The starting design was a nanobody against the response regulatory domain of rice ethylene receptor 2.

Target: QVILVDSDDTNRAVTHKLLEKLGCLVLSVTSGIQCINSFASAESSFQLVVLDLTMRTMDGFDVALAIRKFRGNCWPPLIVALAASTDDTVRDRCQQAGINGLIQKPVTLAALGDELYRVL

Starting binder: QVQLVESGGGVVQAGGSLRLSCAASGSIDPNGFMAWYRQAPGNVRRLVAAISVKRPNSNYEDSVRGRFTISRDNAENTVSLQMNSLKPEDTAIYYCNVLDLSLGERSRPDSWGQGTQVTVSS

The predicted pose of the binder on its target:
């Protein structure tokens, strides 16, 4: 099961559909706090978080760091980020936040499938 | 290394207001968040609101958005939670802590304080 975190209604709907096409069971949330609280239950079984890095409230790097405080730096969950840019600065911040994969927006089915295959 | 002491809880009628305060001592990561959590009986502790130490942004759980306001004092060692339009569902022990966003190493809050009880009667 996958959590998709994206505050933009249109982008979230598109990415949700793409993940379903890849065979994922998807829970979509609109905020970092919703995502963080989903891990509060010991019965959480999420193996993957797909995370937009540029959310208007708590940004995606902050969300990734918070998840790692609950679960540690180890899998699960794996975290794959969606970003406007994939330059070295973004890549370094992702590694430091415990983010396992990175996809440049706009998200395509191929890019999403390839990156999920690589990190899984 | 950071000690956080909660205060301001009490018993109020539904529709009432309370203001919780959290006094911090020690060093706080400027890239992190100060946060309020709550724990209702029989439930897990959940994040209610968070405010960036450095940036002017605050975040709220959906059930409290529009009713609760997290703020940080310009004296910078106090965070507050203004709670308006309180409901019986808000009854919980409220805890303050940091979301320490230290890079390069896993970290977690060292300890939780005793919290401050908020009870909302109908």
């Amino acid at each position: 099961q996958v959590i998709l975190v994206d505050s933009d209604d249109t982008n979230r709907a598109v990415t949700h559909k793409l993940l379903e096409k890849l065979g994922c069971l998807v829970l979509s949330v609109t905020s970092g706090i919703q995502c963080i609280n989903s891990f509060a239950s010991a019965e959480s079984s999420f193996q993957l978080v797909v995370l937009d890095l540029t959310m208007r409230t708590m940004d995606g790097f902050d969300v990734a760091l918070a998840i790692r405080k609950f679960r540690g730096n180890c899998w699960p969950p794996l975290i794959v980020a969606l970003a406007a840019s994939t330059d070295d600065t973004v890549r370094d911040r992702c590694q430091q936040a415990g983010i396992n994969g990175l996809i440049q927006k706009p998200v395509t089915l191929a890019a999403l499938g390839d990156e999920l295959y690589r990190v899984l | 290394q950071v000690q956080l002491v909660e205060s301001g809880g009490g018993v109020v009628q539904a529709g009432g207001s309370l203001r919780l305060s959290c006094a911090a001592s020690g060093s706080i990561d400027p890239n992190g968040f100060m946060a309020w959590y709550r724990q209702a009986p029989g439930n897990v502790r959940r994040l209610v609101a968070a405010i960036s130490v450095k940036r002017p942004n605050s975040n709220y759980e959906d059930s409290v958005r529009g009713r609760f306001t997290i703020s940080r004092d310009n004296a910078e060692n106090t965070v507050s939670l203004q709670m308006n339009s309180l409901k019986p569902e808000d009854t919980a022990i409220y805890y303050c802590n940091v979301l320490d966003l230290s890079l390069g190493e896993r970290s977690r809050p060292d300890s939780w304080g005793q919290g401050t009880q908020v009870t909302v009667s109908s």

Every structure and every effect on binding here was computed rather than measured. Numbering runs sequentially along each chain, not by an antibody scheme.

The binder's framework lay along a target helix, with Val44, Arg46 and Leu47 facing the stretch from target Ile33 to Ala40. In CDR2, Asn59 hydrogen-bonded to a target loop at Thr57 and Met58, and Arg55 paired with target Asp62. Phe33 in CDR1 rested on target Met58 and Asp62, while Leu101 and Leu103 in CDR3 met target Leu65.

## Round 1

With p.Ser58Pro + p.Asn59Thr + p.Leu99Met, predicted binding was stronger, and this became the parent. Thr59 kept its contact with target Ile33 but gave up the loop hydrogen bonds, while Pro58 and Met99 offered little direct contact. Elsewhere, binder Asp110 formed a salt bridge with target Lys69, and the backbone of binder Arg108 bonded to that same lysine, which may have outweighed the loss.

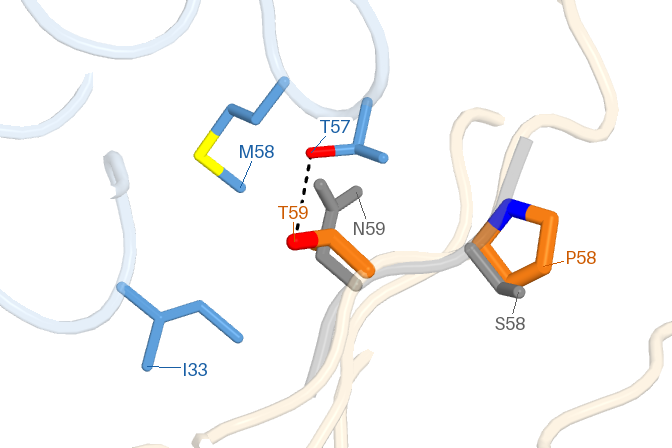
p.Asn59Thr + p.Ser58Pro, with old side chains gray, new ones orange, and target Ile33, Thr57 and Met58 blue. Each close-up shows one of several predicted models, with close polar atoms joined by dashes; some don't hold up in repeat predictions, and the text doesn't count them.

## Round 2

Next, p.Ser102Arg + p.Arg108Lys + p.Asp110Lys came out far behind in the prediction. The variant could not be placed reliably, so its contacts were unknown. Plausibly, putting a positive charge where Asp110 had paired with target Lys69 turned attraction into repulsion.

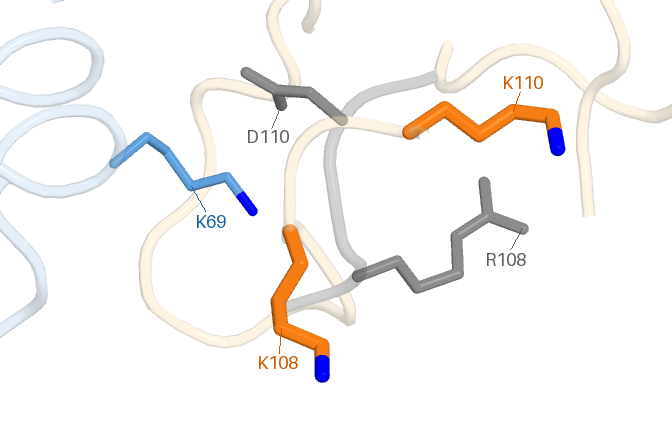
p.Asp110Lys + p.Arg108Lys near target Lys69, with the variant overlaid on the parent's pose.

## Round 3

The combination p.Arg55Lys + p.Thr59Ser + p.Asp100Val left predicted binding about level, so the parent stayed. Lys55 paired with target Asp59, and Ser59 restored hydrogen bonding to the target loop. But the binder shifted, losing framework contacts with target Ile33 and Gln34, so gains and losses may have cancelled.

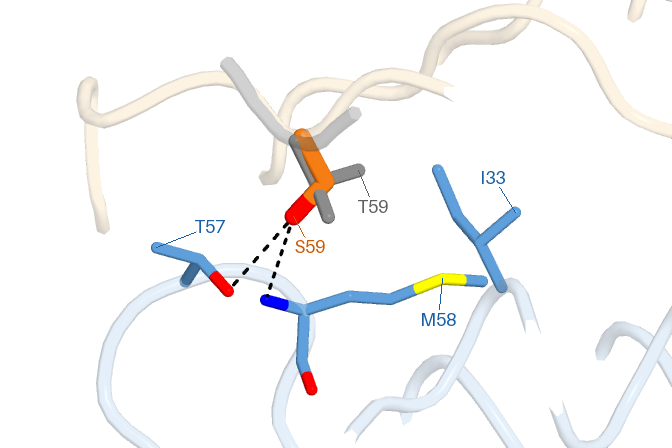
p.Thr59Ser beside target Ile33, Thr57 and Met58.

## Round 4

The variant p.Phe33Ile + p.Asn57Gln + p.Asp100Glu underperformed in silico. Where the phenylalanine ring had covered target Met58 and Asp62, the smaller isoleucine only grazed them. Gln57 remained peripheral, and a new backbone hydrogen bond from Glu100 to target Lys69 apparently did not compensate.

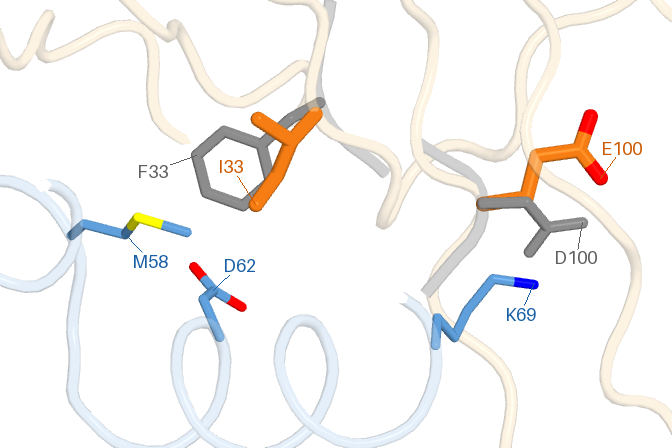
p.Phe33Ile + p.Asp100Glu with target Met58, Asp62 and Lys69.

## Round 5

Carrying p.Phe33Tyr + p.Ser52His + p.Thr59Asn, the nanobody was predicted to bind better and became the parent. Tyr33 preserved the ring's packing and added a hydrogen bond to target Asp62, whose carboxylate suits a hydroxyl donor. The restored Asn59 again bonded to the backbone of target Met58, while His52 only brushed target Asp62. Tyrosine, asparagine or both could have been responsible.

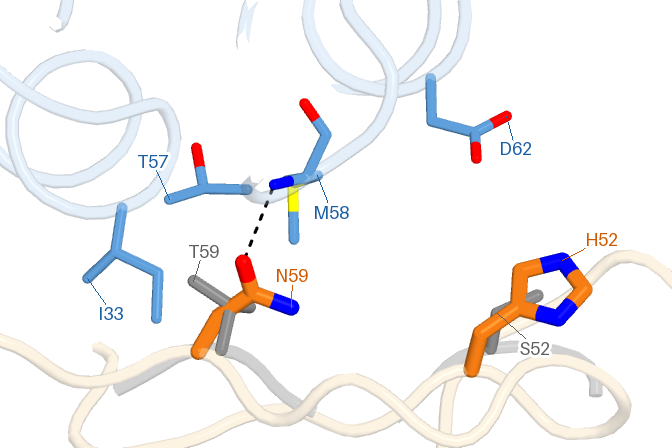
p.Thr59Asn + p.Ser52His with target Ile33, Thr57, Met58 and Asp62.

## Round 6

Predicted binding was weaker after p.Ala50Tyr + p.Asp100Gln + p.Leu103Ile. Gln100 kept its backbone bond, but Ile103 lost leucine's packing against target Leu65 and Arg68. Tyr50 settled on target Ile33 and Met58, perhaps crowding binder Asn59, which lost its loop hydrogen bond.

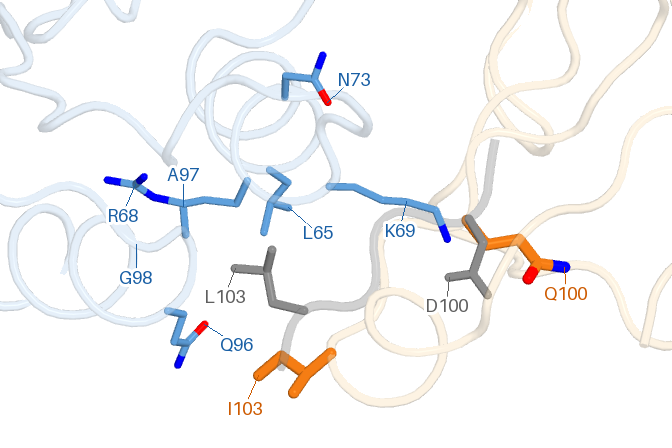
p.Leu103Ile + p.Asp100Gln among target Leu65, Arg68, Lys69 and Gln96.

## Round 7

The prediction was essentially unchanged by p.Leu103Thr + p.Gly104Pro + p.Arg106Pro, and the parent was retained. Pro104 lay against target Gln96 and Ala97. Target Lys69 exchanged its links to binder Arg108 and Asp110 for backbone bonds from Thr103 and Glu105, seemingly an even trade.

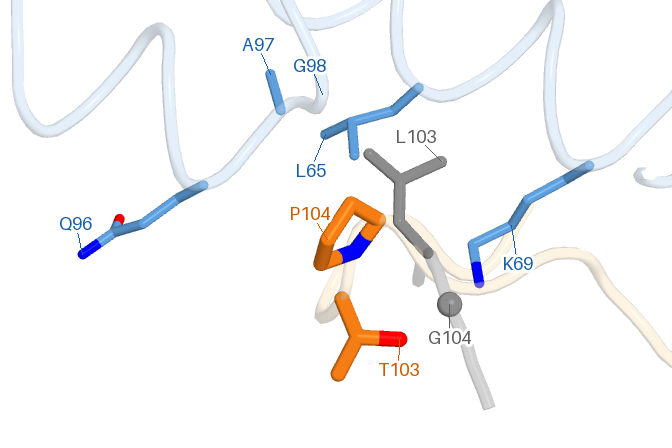
p.Leu103Thr + p.Gly104Pro near target Leu65, Lys69, Gln96 and Ala97, with the parent overlaid on the new pose.

## Round 8

With p.Asn59Leu + p.Asp100Trp + p.Asp110Tyr, the design was predicted to bind far worse. Leu59 still touched target Met58, but its side chain could not hydrogen-bond. Trp100 leaned on target Lys69, which lost its salt bridge to position 110. Nonpolar contact seemed a poor substitute for these polar links.

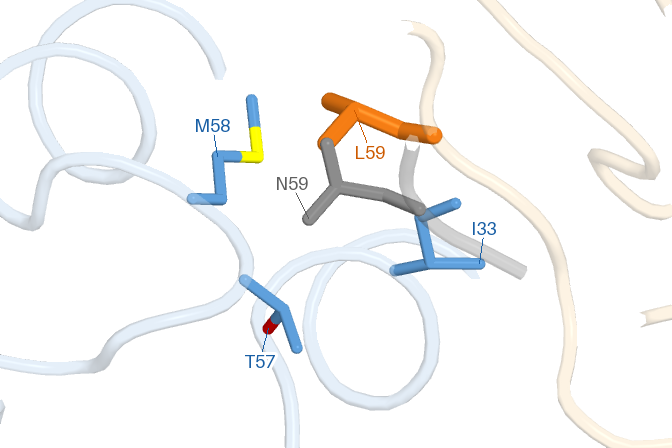
p.Asn59Leu against target Ile33, Thr57 and Met58.

## Round 9

The mutations p.Gly32Ser + p.Gly104Pro + p.Glu105Ile came out ahead in the prediction and were carried forward. Glu105 had found no stable partner, whereas Ile105 nestled against target Leu65 and Lys69. A leucine and the hydrocarbon stem of a lysine make a natural seat for isoleucine. That was the likeliest explanation, although Ser32 and Pro104, without lasting contacts themselves, may have shaped their loops.

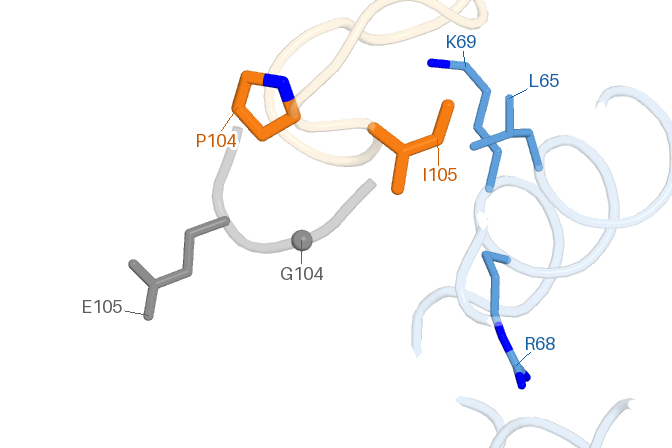
p.Glu105Ile + p.Gly104Pro near target Leu65, Arg68 and Lys69, with the earlier binder overlaid on the new pose.

## Round 10

Against that parent, p.His52Asn + p.Ile105Asp + p.Asp110Asn underperformed in silico. Asp105 surrendered the hydrophobic packing, and neutral Asn110 could not maintain the salt bridge to target Lys69. Either loss could have mattered, while position 52 stayed marginal.

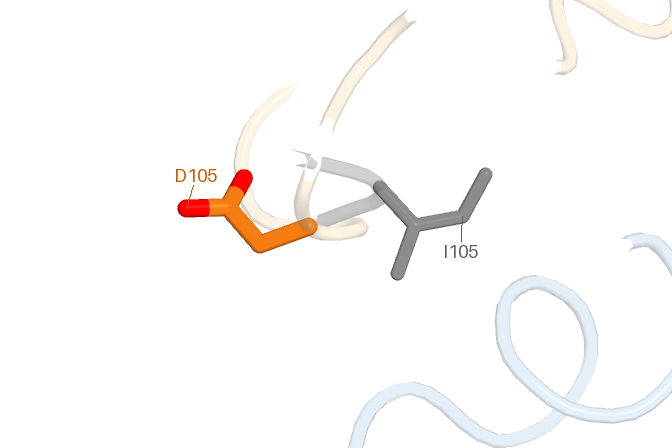
p.Ile105Asp, with the parent overlaid on the new pose and no target residue close enough to draw.

## Round 11

Then p.Ile105Asp + p.Arg106Pro + p.Asp110Asn gave weaker predicted binding. The same packing and salt bridge disappeared, along with Arg106's hydrogen bonds to the backbone of target Arg68 and Arg71. The repetition pointed toward positions 105 and 110 without separating them.

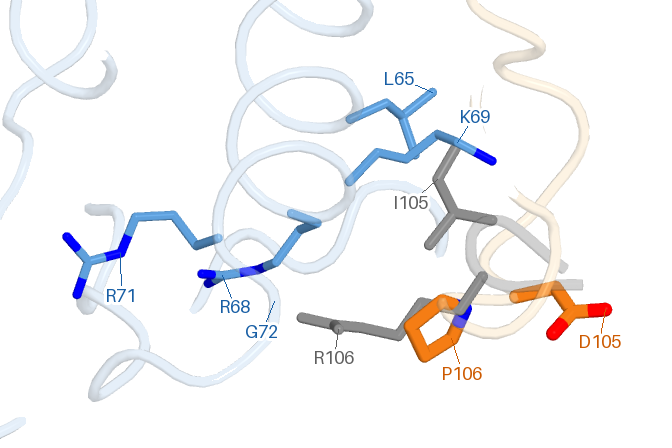
p.Arg106Pro + p.Ile105Asp with target Leu65, Arg68, Lys69 and Arg71.

## Round 12

Predicted binding was far weaker with p.Tyr33Ile + p.Arg55Glu + p.Ile105Asn. Target Asp62 lost both the tyrosine's hydrogen bond and the arginine's salt bridge, and Glu55 offered only a like charge. Polar Asn105 merely skimmed target Lys69, so the damage was probably spread across the interface.

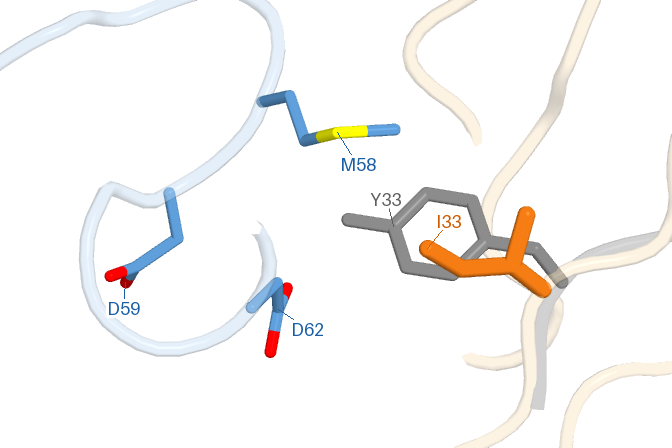
p.Tyr33Ile beside target Met58, Asp59 and Asp62.

## Round 13

The set p.Asn59Arg + p.Pro109Asp + p.Asp110Ile fell far behind in the prediction. Arg59 bonded to the backbone of target Thr57 but did not reproduce asparagine's bond to Met58. Ile110 abandoned target Lys69, and neighbouring Asp109 did not take over, suggesting that the charge needed precise placement.

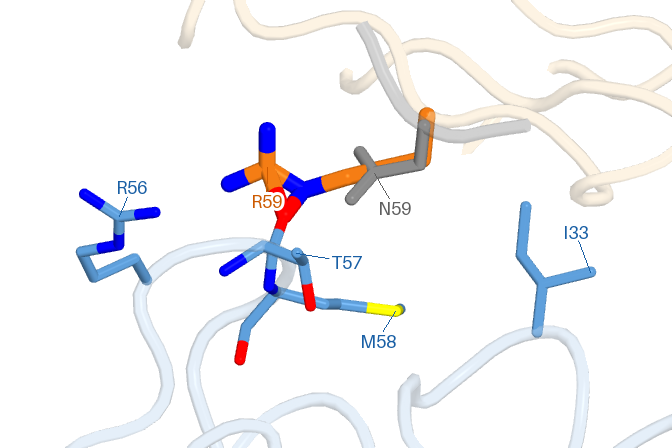
p.Asn59Arg with target Ile33, Arg56, Thr57 and Met58.

## Round 14

A nanobody with p.Tyr33Lys + p.Met99Leu + p.Arg106Tyr was predicted to bind much worse. In the parent, these positions had engaged target Met58 and Asp62, Phe70, and the backbone of Arg68 and Arg71, respectively. No trustworthy arrangement emerged for the variant, so contacts could not explain the drop.

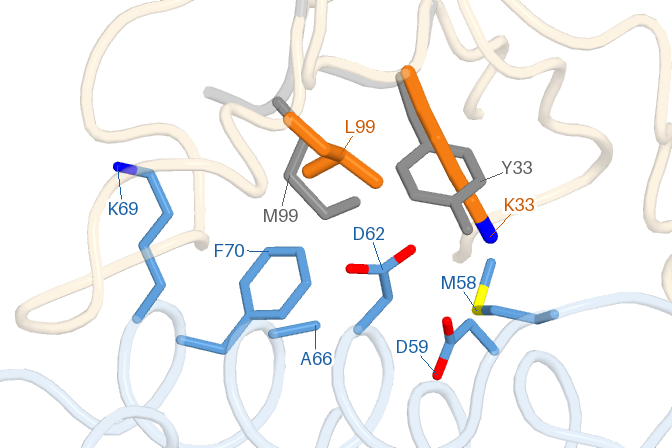
p.Tyr33Lys + p.Met99Leu near target Met58, Asp62 and Phe70, with the variant overlaid on the parent's pose.

## Round 15

In silico, p.Tyr33Thr + p.Leu101Ala + p.Arg106Asn underperformed by a wide margin. Thr33 still hydrogen-bonded to target Asp62 but lacked the ring's packing. Ala101 only grazed the helix where leucine had covered target Asp62, Leu65 and Ala66, and Asn106 lost contact. The binder shifted, perhaps because the smaller side chains no longer filled the interface.

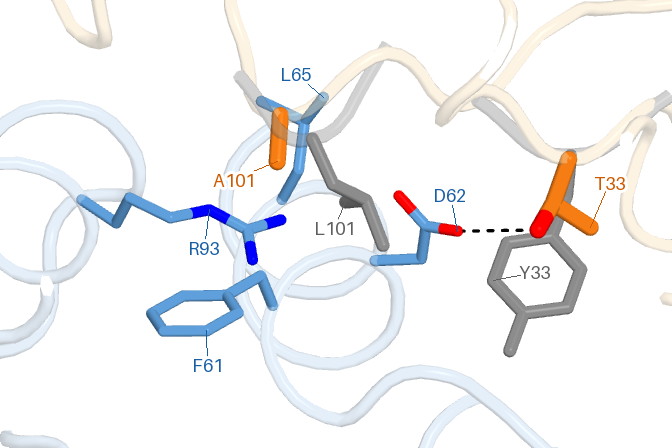
p.Leu101Ala + p.Tyr33Thr near target Phe61, Asp62, Leu65 and Arg93, with the parent overlaid on the new pose.

## Round 16

With p.Tyr33Phe + p.Asn59His + p.Leu103Met, predicted binding was much weaker. Phe33 retained the packing without the hydrogen bond to target Asp62, and His59 bonded to the target backbone at Thr57 instead of Met58. Met103 gained a backbone bond to target Lys69, but binder Ile105 lost its seat. Several modest changes may have added up.

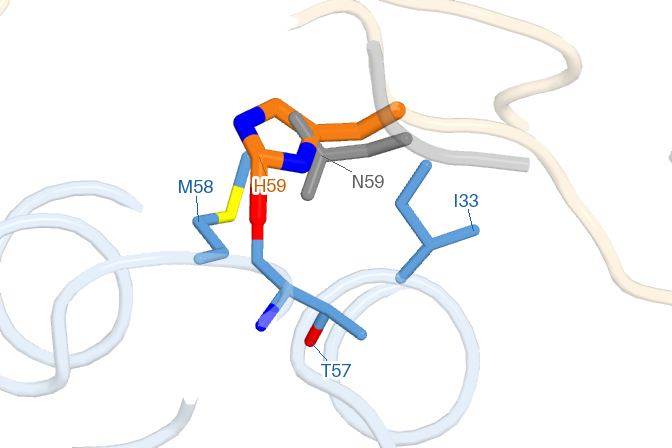
p.Asn59His beside target Ile33, Thr57 and Met58.

## What the predictions favored

The best design came from round 9 and was predicted to bind far better than the start, with a confidently modelled interface. It carried p.Gly32Ser + p.Phe33Tyr + p.Ser52His + p.Ser58Pro + p.Leu99Met + p.Gly104Pro + p.Glu105Ile, position 59 having returned to asparagine.

Final binder: QVQLVESGGGVVQAGGSLRLSCAASGSIDPNSYMAWYRQAPGNVRRLVAAIHVKRPNPNYEDSVRGRFTISRDNAENTVSLQMNSLKPEDTAIYYCNVMDLSLPIRSRPDSWGQGTQVTVSS

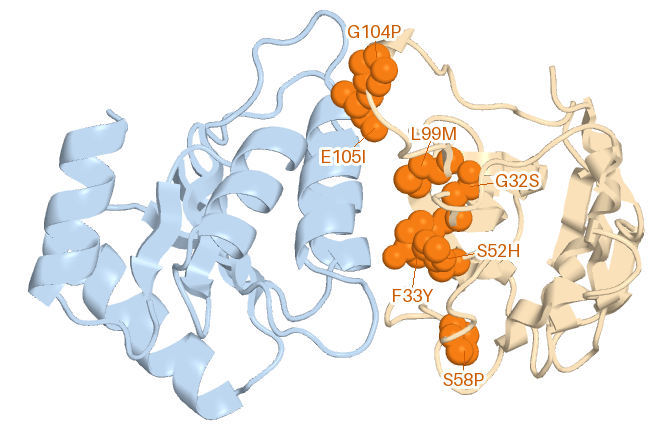
The final complex, with the target pale blue, the binder pale orange, and side chains that differ from the start as orange spheres.

Because mutations always came in groups, each position's preference remained an inference. With the framework resting on the helix around target Ile33 and Asn37, the predictions favored a ring with a hydrogen-bond donor at binder position 33 and a positive charge at 55, both facing target Asp62. At 59, they favored a compact polar side chain, with asparagine fitting the target loop at Thr57 and Met58.

In CDR3, they favored substantial hydrophobic side chains at 101 and 105 around target Leu65, and an acid at 110 for target Lys69. Binder Met99 on target Phe70 and binder Arg106 on the nearby target backbone completed the interface, though their value was less clear. The changes to avoid were shrinking positions 33 or 101, putting bulky residues at 59, making 105 polar, and removing the charge at 110.